Q: The target is a CheW-like domain-containing protein from Spirochaetota.

Target sequence: MAEAISGRYLTFVLADELFAVPVGRVEVVLEMQRVTRVPNALPFIRGVTNHRGSVIPVVDPLLRLEGVPVDLEADPAIIVLQLDFSGEALSIGMLADGVREVMDLEQSMIEAPPRLGGRMDSRFIQGIGKTPGGFVVILDLDAAFAATSDGVAS

Starting minibinder: QELSKSELREIFLLLFATEDFFEEVEDAIDEGESEEAIRRKFREFLEENREEFIEAFAEDDRALRLFRLLLQNPDEFADFLLEYIRRRARRQ

Structure prediction before any mutation:
Amino acid sequence: MAEAISGRYLTFVLADELFAVPVGRVEVVLEMQRVTRVPNALPFIRGVTNHRGSVIPVVDPLLRLEGVPVDLEADPAIIVLQLDFSGEALSIGMLADGVREVMDLEQSMIEAPPRLGGRMDSRFIQGIGKTPGGFVVILDLDAAFAATSDGVAS
Amino acid sequence: QELSKSELREIFLLLFATEDFFEEVEDAIDEGESEEAIRRKFREFLEENREEFIEAFAEDDRALRLFRLLLQNPDEFADFLLEYIRRRARRQ
């Protein structure tokens, strides 16, 4: 199980909470654009979209973490991310209610996910960043979106 | 070969969204089914879902084009998918 490490993070909002992903995984942030439904989609996939002439899946982190879909009518952002699909680096689009700043997180600011009685699925949380402005939830992108059924390693 | 590496990767991502198909292929491999039987299951999956996919992609020229390329080259993509699943198993 990989823990979050110090570095630069892109921060963004889901349901009024602040989240982060390593900036090195971010290709670009897009304004909302058409998302085409895919039949029999995995629960966290809202469909596909076109990015620079290529089709990429659009994933919903709020749906994955809490079972509540991001509101597409509210014009969320699409953060284009590079993920590891069993050794293949492929792009996906991740929905966010809004994008915030890039933030440096030092290792001393990063803690393991708390043991929660909360609504978030901790399997997809890599750590918690403690900042002067509050907490930021660090997503485990590959665990959340690159595993097909369960991401078995053996 | 009719599909480029880029097209294979895009089709992979297009189908990655589908909940049940990857599990069926993995189960078939674990049960020792031949590659030919797996290709047949993939062709059956495409035929069973053909109209749904075409209707869903009707307003998305790129997705529809990729799906039509897949329909024209199902065994080539099945071979790509088999290689991916075997590579995934090696990542232990």

A: All structures and changes in binding described here are computed predictions, not measurements.

Q: The first trial combines Arg9Lys, Phe12Val, Glu23Ser and Phe57Tyr in the binder. What happens?

A: Arg9 forms a salt bridge with target Glu88 and, like Phe12, touches target Leu90. Glu23 meets target Ser149, and Phe57 rests on target Thr36 and Val38. Predicted affinity decreases, so the starting design remains the parent sequence. Lys9 keeps the salt bridge and Val12 meets target Phe85, but these positions lose their contacts with Leu90, while Ser23 loses Ser149 and Tyr57 loses Val38. Binder Arg87 and Arg91 also lose salt bridges. Poorer packing may contribute, though no single substitution can be blamed.

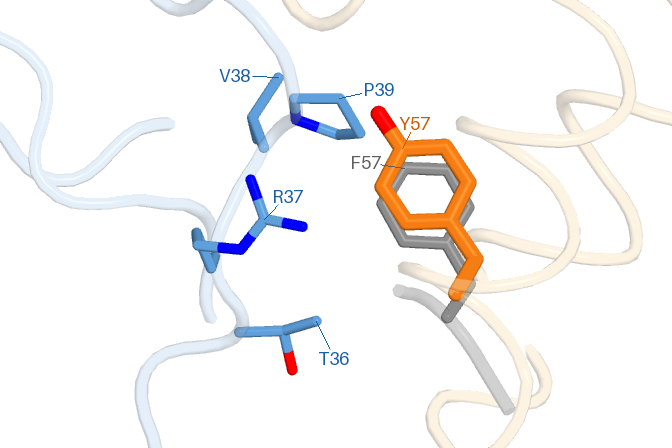
Phe57Tyr beside target Thr36 and Val38, with the old side chain gray, the new one orange and target residues blue. These views use one predicted model apiece and draw its polar contacts as dashes; a bond that most other predictions lack is treated as absent in the text.

Q: What about Glu23Arg alone?

A: Glu23, in the second helix, lies against target Ser149. The prediction hardly moves, and the parent sequence stays. Arg23 only grazes Ser149, suggesting that charge here matters little.

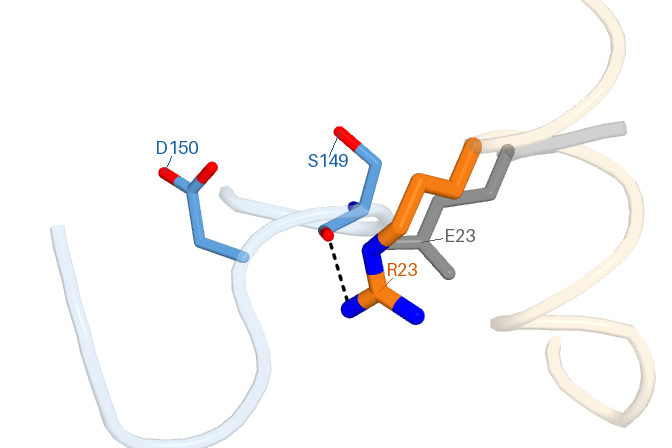
Glu23Arg near target Ser149 and Asp150.

Q: And Glu10Met, Glu19Ser, Glu59Ala and Arg88Lys together?

A: Glu10 touches target Ser54 and hydrogen-bonds to the backbone of target Val55. Glu19 meets target Leu42 and bonds backbone to backbone with target Asn40. Glu59 brushes target Arg34, and Arg88 contacts target Ser86. This variant is far less likely to bind, by the model, and is dropped. It has no reliable placement on the target, so losing the Glu10 hydrogen bond is only one possible cause.

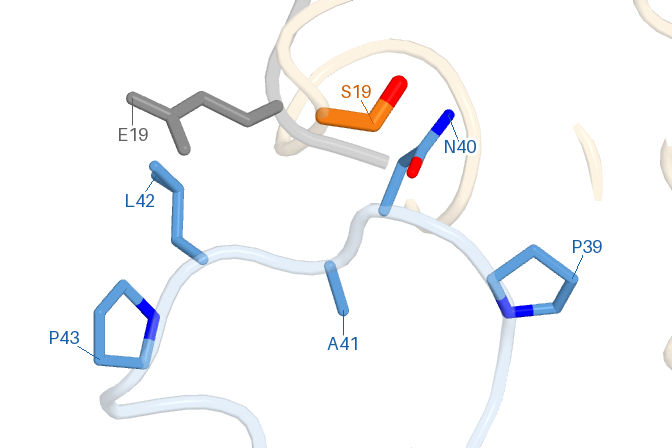
Glu19Ser with target Asn40, Ala41 and Leu42.

Q: What does Ala17Gly do?

A: Ala17, in the loop after the first helix, touches target Val38 and Ile45 and shares a backbone hydrogen bond with target Leu42. Predicted affinity increases, and Gly17 enters the parent sequence. The hydrogen bond survives without the methyl group. Binder Leu14 gains target Val55 and binder Phe16 gains target Pro57, although Arg9 leaves target Leu90 and Arg91 loses its salt bridge to target Asp84. Glycine's backbone freedom may let the helix settle more favorably.

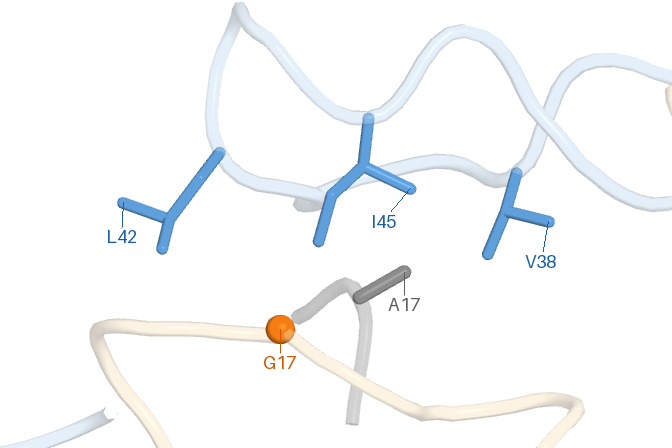
Ala17Gly among target Val38, Leu42 and Ile45.

Q: How does Arg91Tyr fare?

A: Arg91, near the binder's C-terminus, now only skims target Ser86 and Gly87. The variant comes out level in the prediction and is not kept. Tyr91 scarcely reaches Ser86, and binder Phe12 loses target Leu90. Position 91 seems too peripheral to matter much.

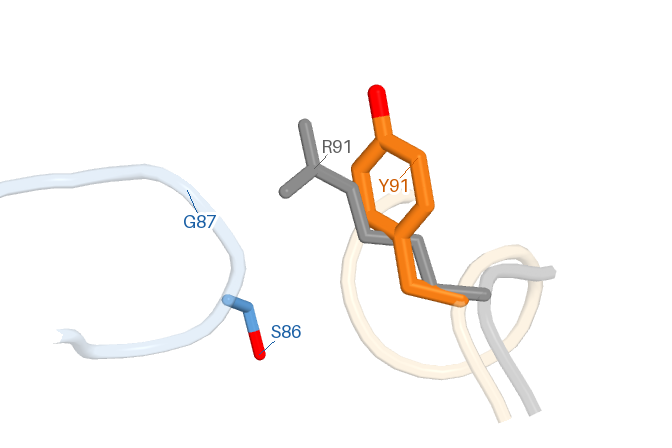
Arg91Tyr beside target Ser86 and Gly87.

Q: What comes of Leu13Gln, Leu14Lys, Glu52Ile and Phe53Ile?

A: In the first helix, Leu13 sits against target Pro57 and Leu90, and Leu14 against target Val48 and Val55. In the third, Glu52 and Phe53 contact target Pro39. The set is predicted to impair binding severely and is discarded. No dependable bound arrangement emerges. Placing polar glutamine and charged lysine against a hydrophobic surface is a plausible cause, but their effects cannot be separated from those of the isoleucines.

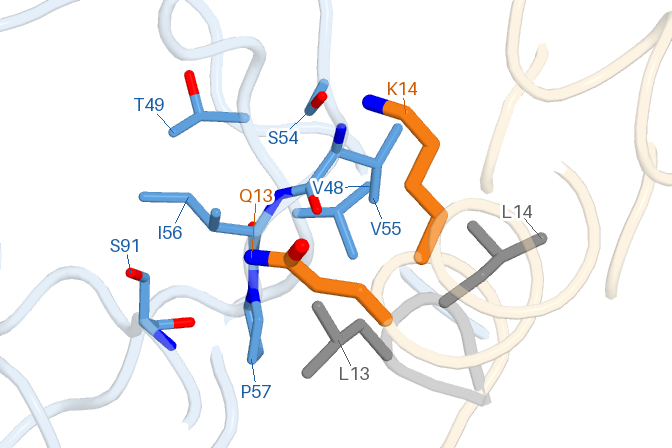
Leu13Gln and Leu14Lys, overlaid on the parent's pose, with target Val48, Val55 and Pro57.

Q: And Glu31Ala?

A: Glu31, in the second helix, makes no lasting contact with the target. Predicted affinity is essentially unchanged, and the parent sequence stands. Ala31 also stays clear of the target, which probably explains the indifference.

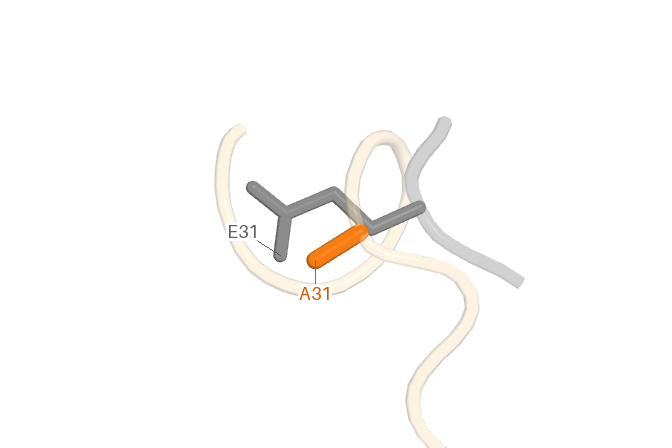
Glu31Ala, with no target residue close enough to draw.

Q: What happens with Glu10Val?

A: In the parent sequence, Glu10 lies along target Ser54 and Val55 and hydrogen-bonds to the Val55 backbone. Valine comes out far behind in the prediction and is rejected. The model cannot place this binder with confidence. Valine's side chain cannot accept a hydrogen bond, and its branching suits helices poorly. Methionine in the earlier combination also lacks the carboxylate, consistent with that group anchoring the helix to the target's strand.

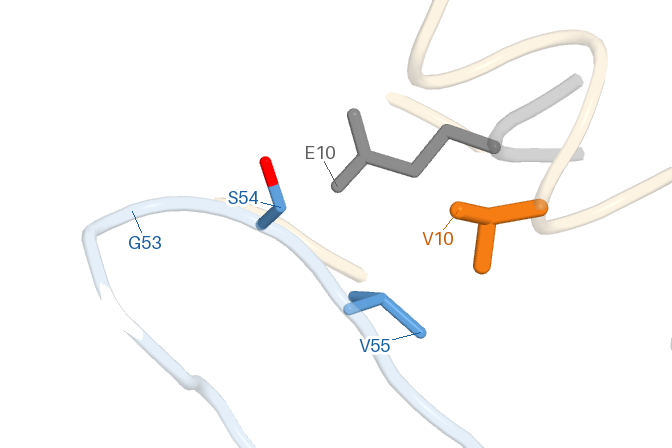
Glu10Val, overlaid on the parent's pose, with target Gly53, Ser54 and Val55.

Q: How about Phe16Met?

A: Phe16, at the end of the first helix, nestles among target Ile45, Pro57 and Phe85. Predicted affinity decreases, so phenylalanine stays. Met16 touches the same residues, while binder Arg9 gains target Leu90 and Arg87 bonds to the backbone of target Ser86. These contacts do not explain the decline.

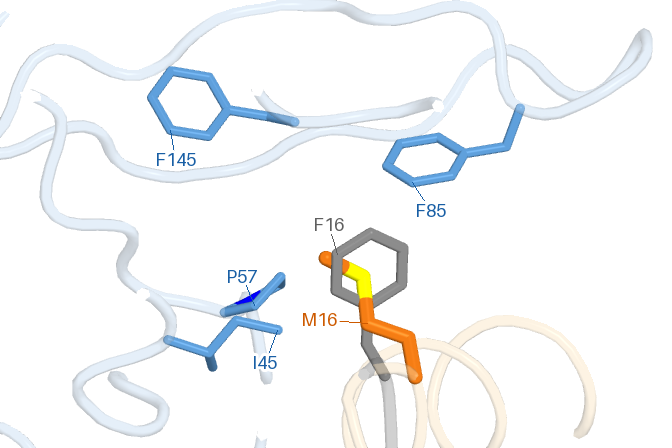
Phe16Met among target Ile45, Pro57, Phe85 and Phe145.

Q: What do Glu10Lys, Phe12Ile, Glu26Gln and Asp60Glu do together?

A: Glu10 holds the backbone of target Val55, Phe12 touches target Phe85 and Leu90, and Glu26 has no stable partner on the target. Asp60, in a loop, hydrogen-bonds to target Thr36. By the model, the variant is much less likely to bind, and it is set aside. Its position on the target is uncertain. Lysine cannot replace glutamate as a hydrogen-bond acceptor, which fits the other Glu10 variants, though the accompanying substitutions may also contribute.

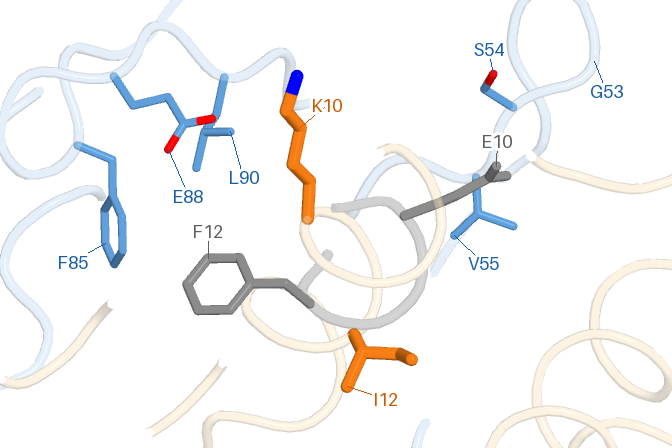
Glu10Lys and Phe12Ile, overlaid on the parent's pose, with target Ser54, Val55, Phe85 and Leu90.

Q: What about Phe57Leu?

A: Phe57, in the third helix, leans on target Thr36 and Val38. The prediction is about the same, and the parent sequence is retained. Leu57 only brushes target Thr36, Arg37 and Val38, but binder Phe53 now reaches Val38, perhaps compensating for the smaller side chain.

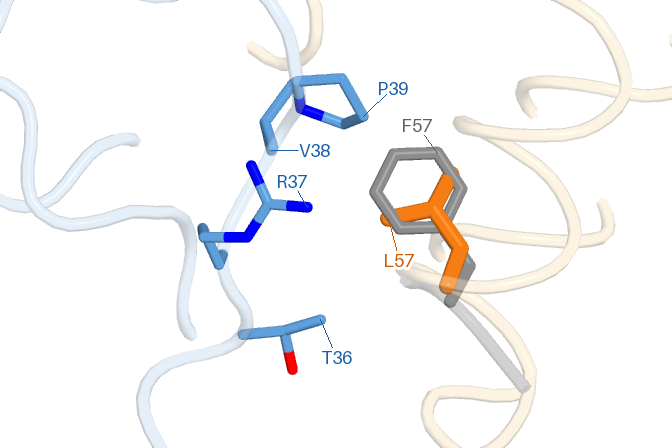
Phe57Leu beside target Thr36, Arg37 and Val38.

Q: And Ala63Asn?

A: Ala63, in the fourth helix, has no persistent target contact. Predicted affinity decreases sharply, so alanine stays. Asn63 lightly touches target Thr36, Val48 and Val55. Binder Glu10 loses its hydrogen bond and packing with Val55, and Phe57 loses Thr36, although Arg91 regains its salt bridge to target Asp84. The larger polar side chain probably crowds the interface and displaces its neighbors.

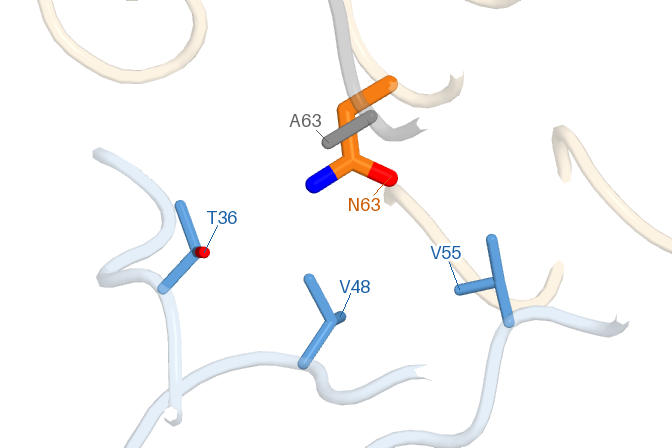
Ala63Asn near target Thr36, Val48 and Val55.

Q: How does Thr18Gln turn out?

A: Thr18, in the loop beside Gly17, touches target Asn40. The substitution is predicted to improve binding and joins the parent sequence. Gln18 hydrogen-bonds to the backbone of target Pro39, likely helped by its longer reach. Binder Glu52 gains a hydrogen bond to target Asn40, and Arg87 one to the backbone of target Ser86. Arg9 returns to target Leu90, while Arg88 leaves Ser86.

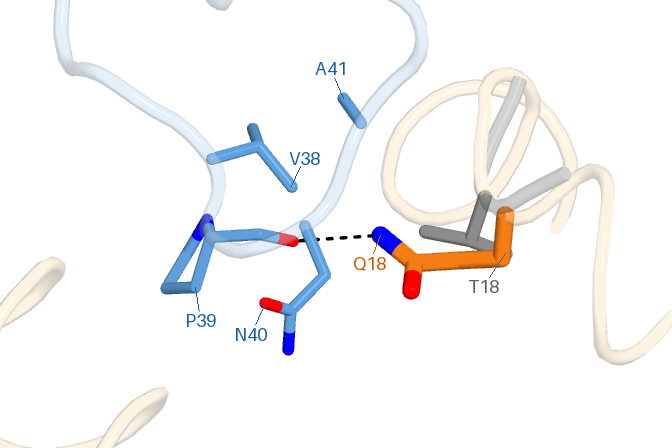
Thr18Gln beside target Pro39 and Asn40.

Q: What does Lys5Arg do?

A: Lys5, early in the first helix, does not consistently reach the target. Predicted affinity holds about steady, and the substitution is not carried forward. Arg5 forms a salt bridge with target Glu88, and binder Glu59 forms one with target Arg34. Such pairs may add little when water competes for the charges.

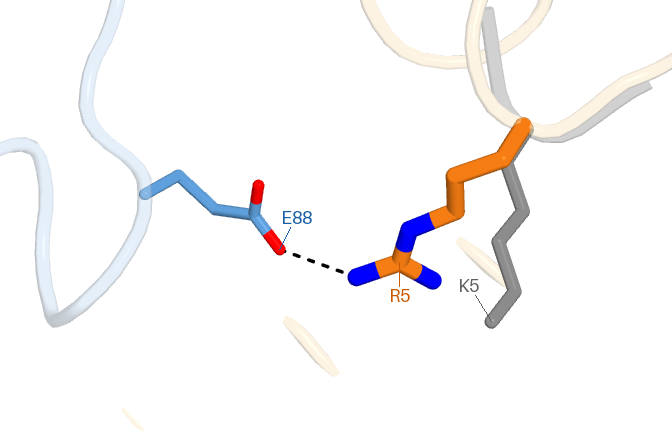
Lys5Arg with target Glu88.

Q: What about Phe16Met, Glu19Ala, Glu23Arg and Asp60Asn together?

A: In the parent sequence, Phe16 touches target Ile45 and Phe85, Glu19 meets target Leu42, Glu23 has no regular target contact, and Asp60 hydrogen-bonds to target Thr36. The combination comes out ahead in the prediction and becomes the parent sequence. With the old contacts intact, Met16 adds target Pro57, Ala19 adds target Gly151, and Asn60 adds a hydrogen bond to target Asn50. Arg23 remains unengaged.

Asparagine can donate hydrogen bonds as well as accept them, which may suit this polar spot. On earlier parent sequences, Phe16Met alone is unfavorable and Glu23Arg neutral. That points toward Ala19, Asn60 or an effect of context, but no trial isolates the cause.

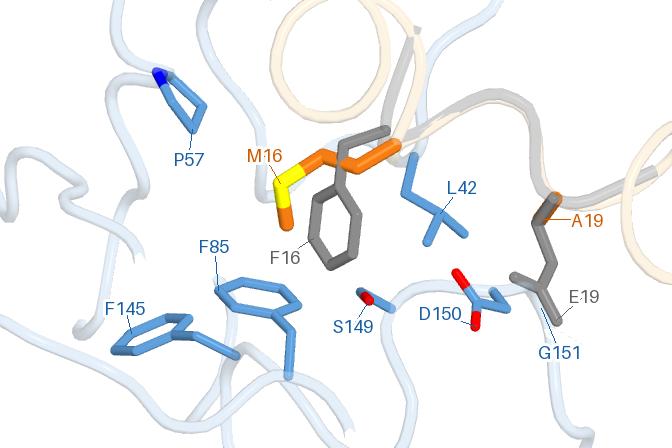
Phe16Met and Glu19Ala with target Leu42, Pro57, Phe85 and Gly151.

Q: Which design is best overall?

A: It is the one carrying Phe16Met, Ala17Gly, Thr18Gln, Glu19Ala, Glu23Arg and Asp60Asn. By the model, it is far more likely to bind than the starting design, and its interface is confidently predicted.

Final sequence: QELSKSELREIFLLLMGQADFFREVEDAIDEGESEEAIRRKFREFLEENREEFIEAFAENDRALRLFRLLLQNPDEFADFLLEYIRRRARRQ

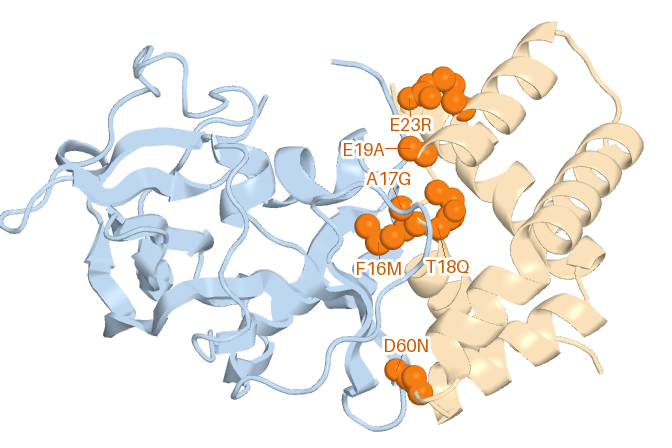
The final complex, with the target pale blue, the binder pale orange and side chains that differ from the start as orange spheres.

Q: What does this target want from a binder?

A: The predictions favor a hydrophobic face on the first helix, with Phe12, Leu13, Leu14 and residue 16 covering target Ile45, Val48, Pro57, Phe85 and Leu90. At position 16, phenylalanine leads in the direct comparison, although methionine is accommodated in the best design. Beside that face, they favor Glu10 bonding to the backbone of target Val55.

In the following loop, they favor glycine at 17 and glutamine at 18, bonding to the target backbone at Leu42 and Pro39. Binder Phe53 and a hydrophobic residue at 57 cover target Pro39 and Val38. Asn60 links target Thr36 and Asn50, though it and Ala19 are supported only as part of a combination.

The predictions argue against replacing Glu10, putting a larger polar residue at 63 and, less certainly, making positions 13 and 14 polar. The single substitutions tried at binder positions 5, 23, 31 and 91 offer little, even when they add a salt bridge.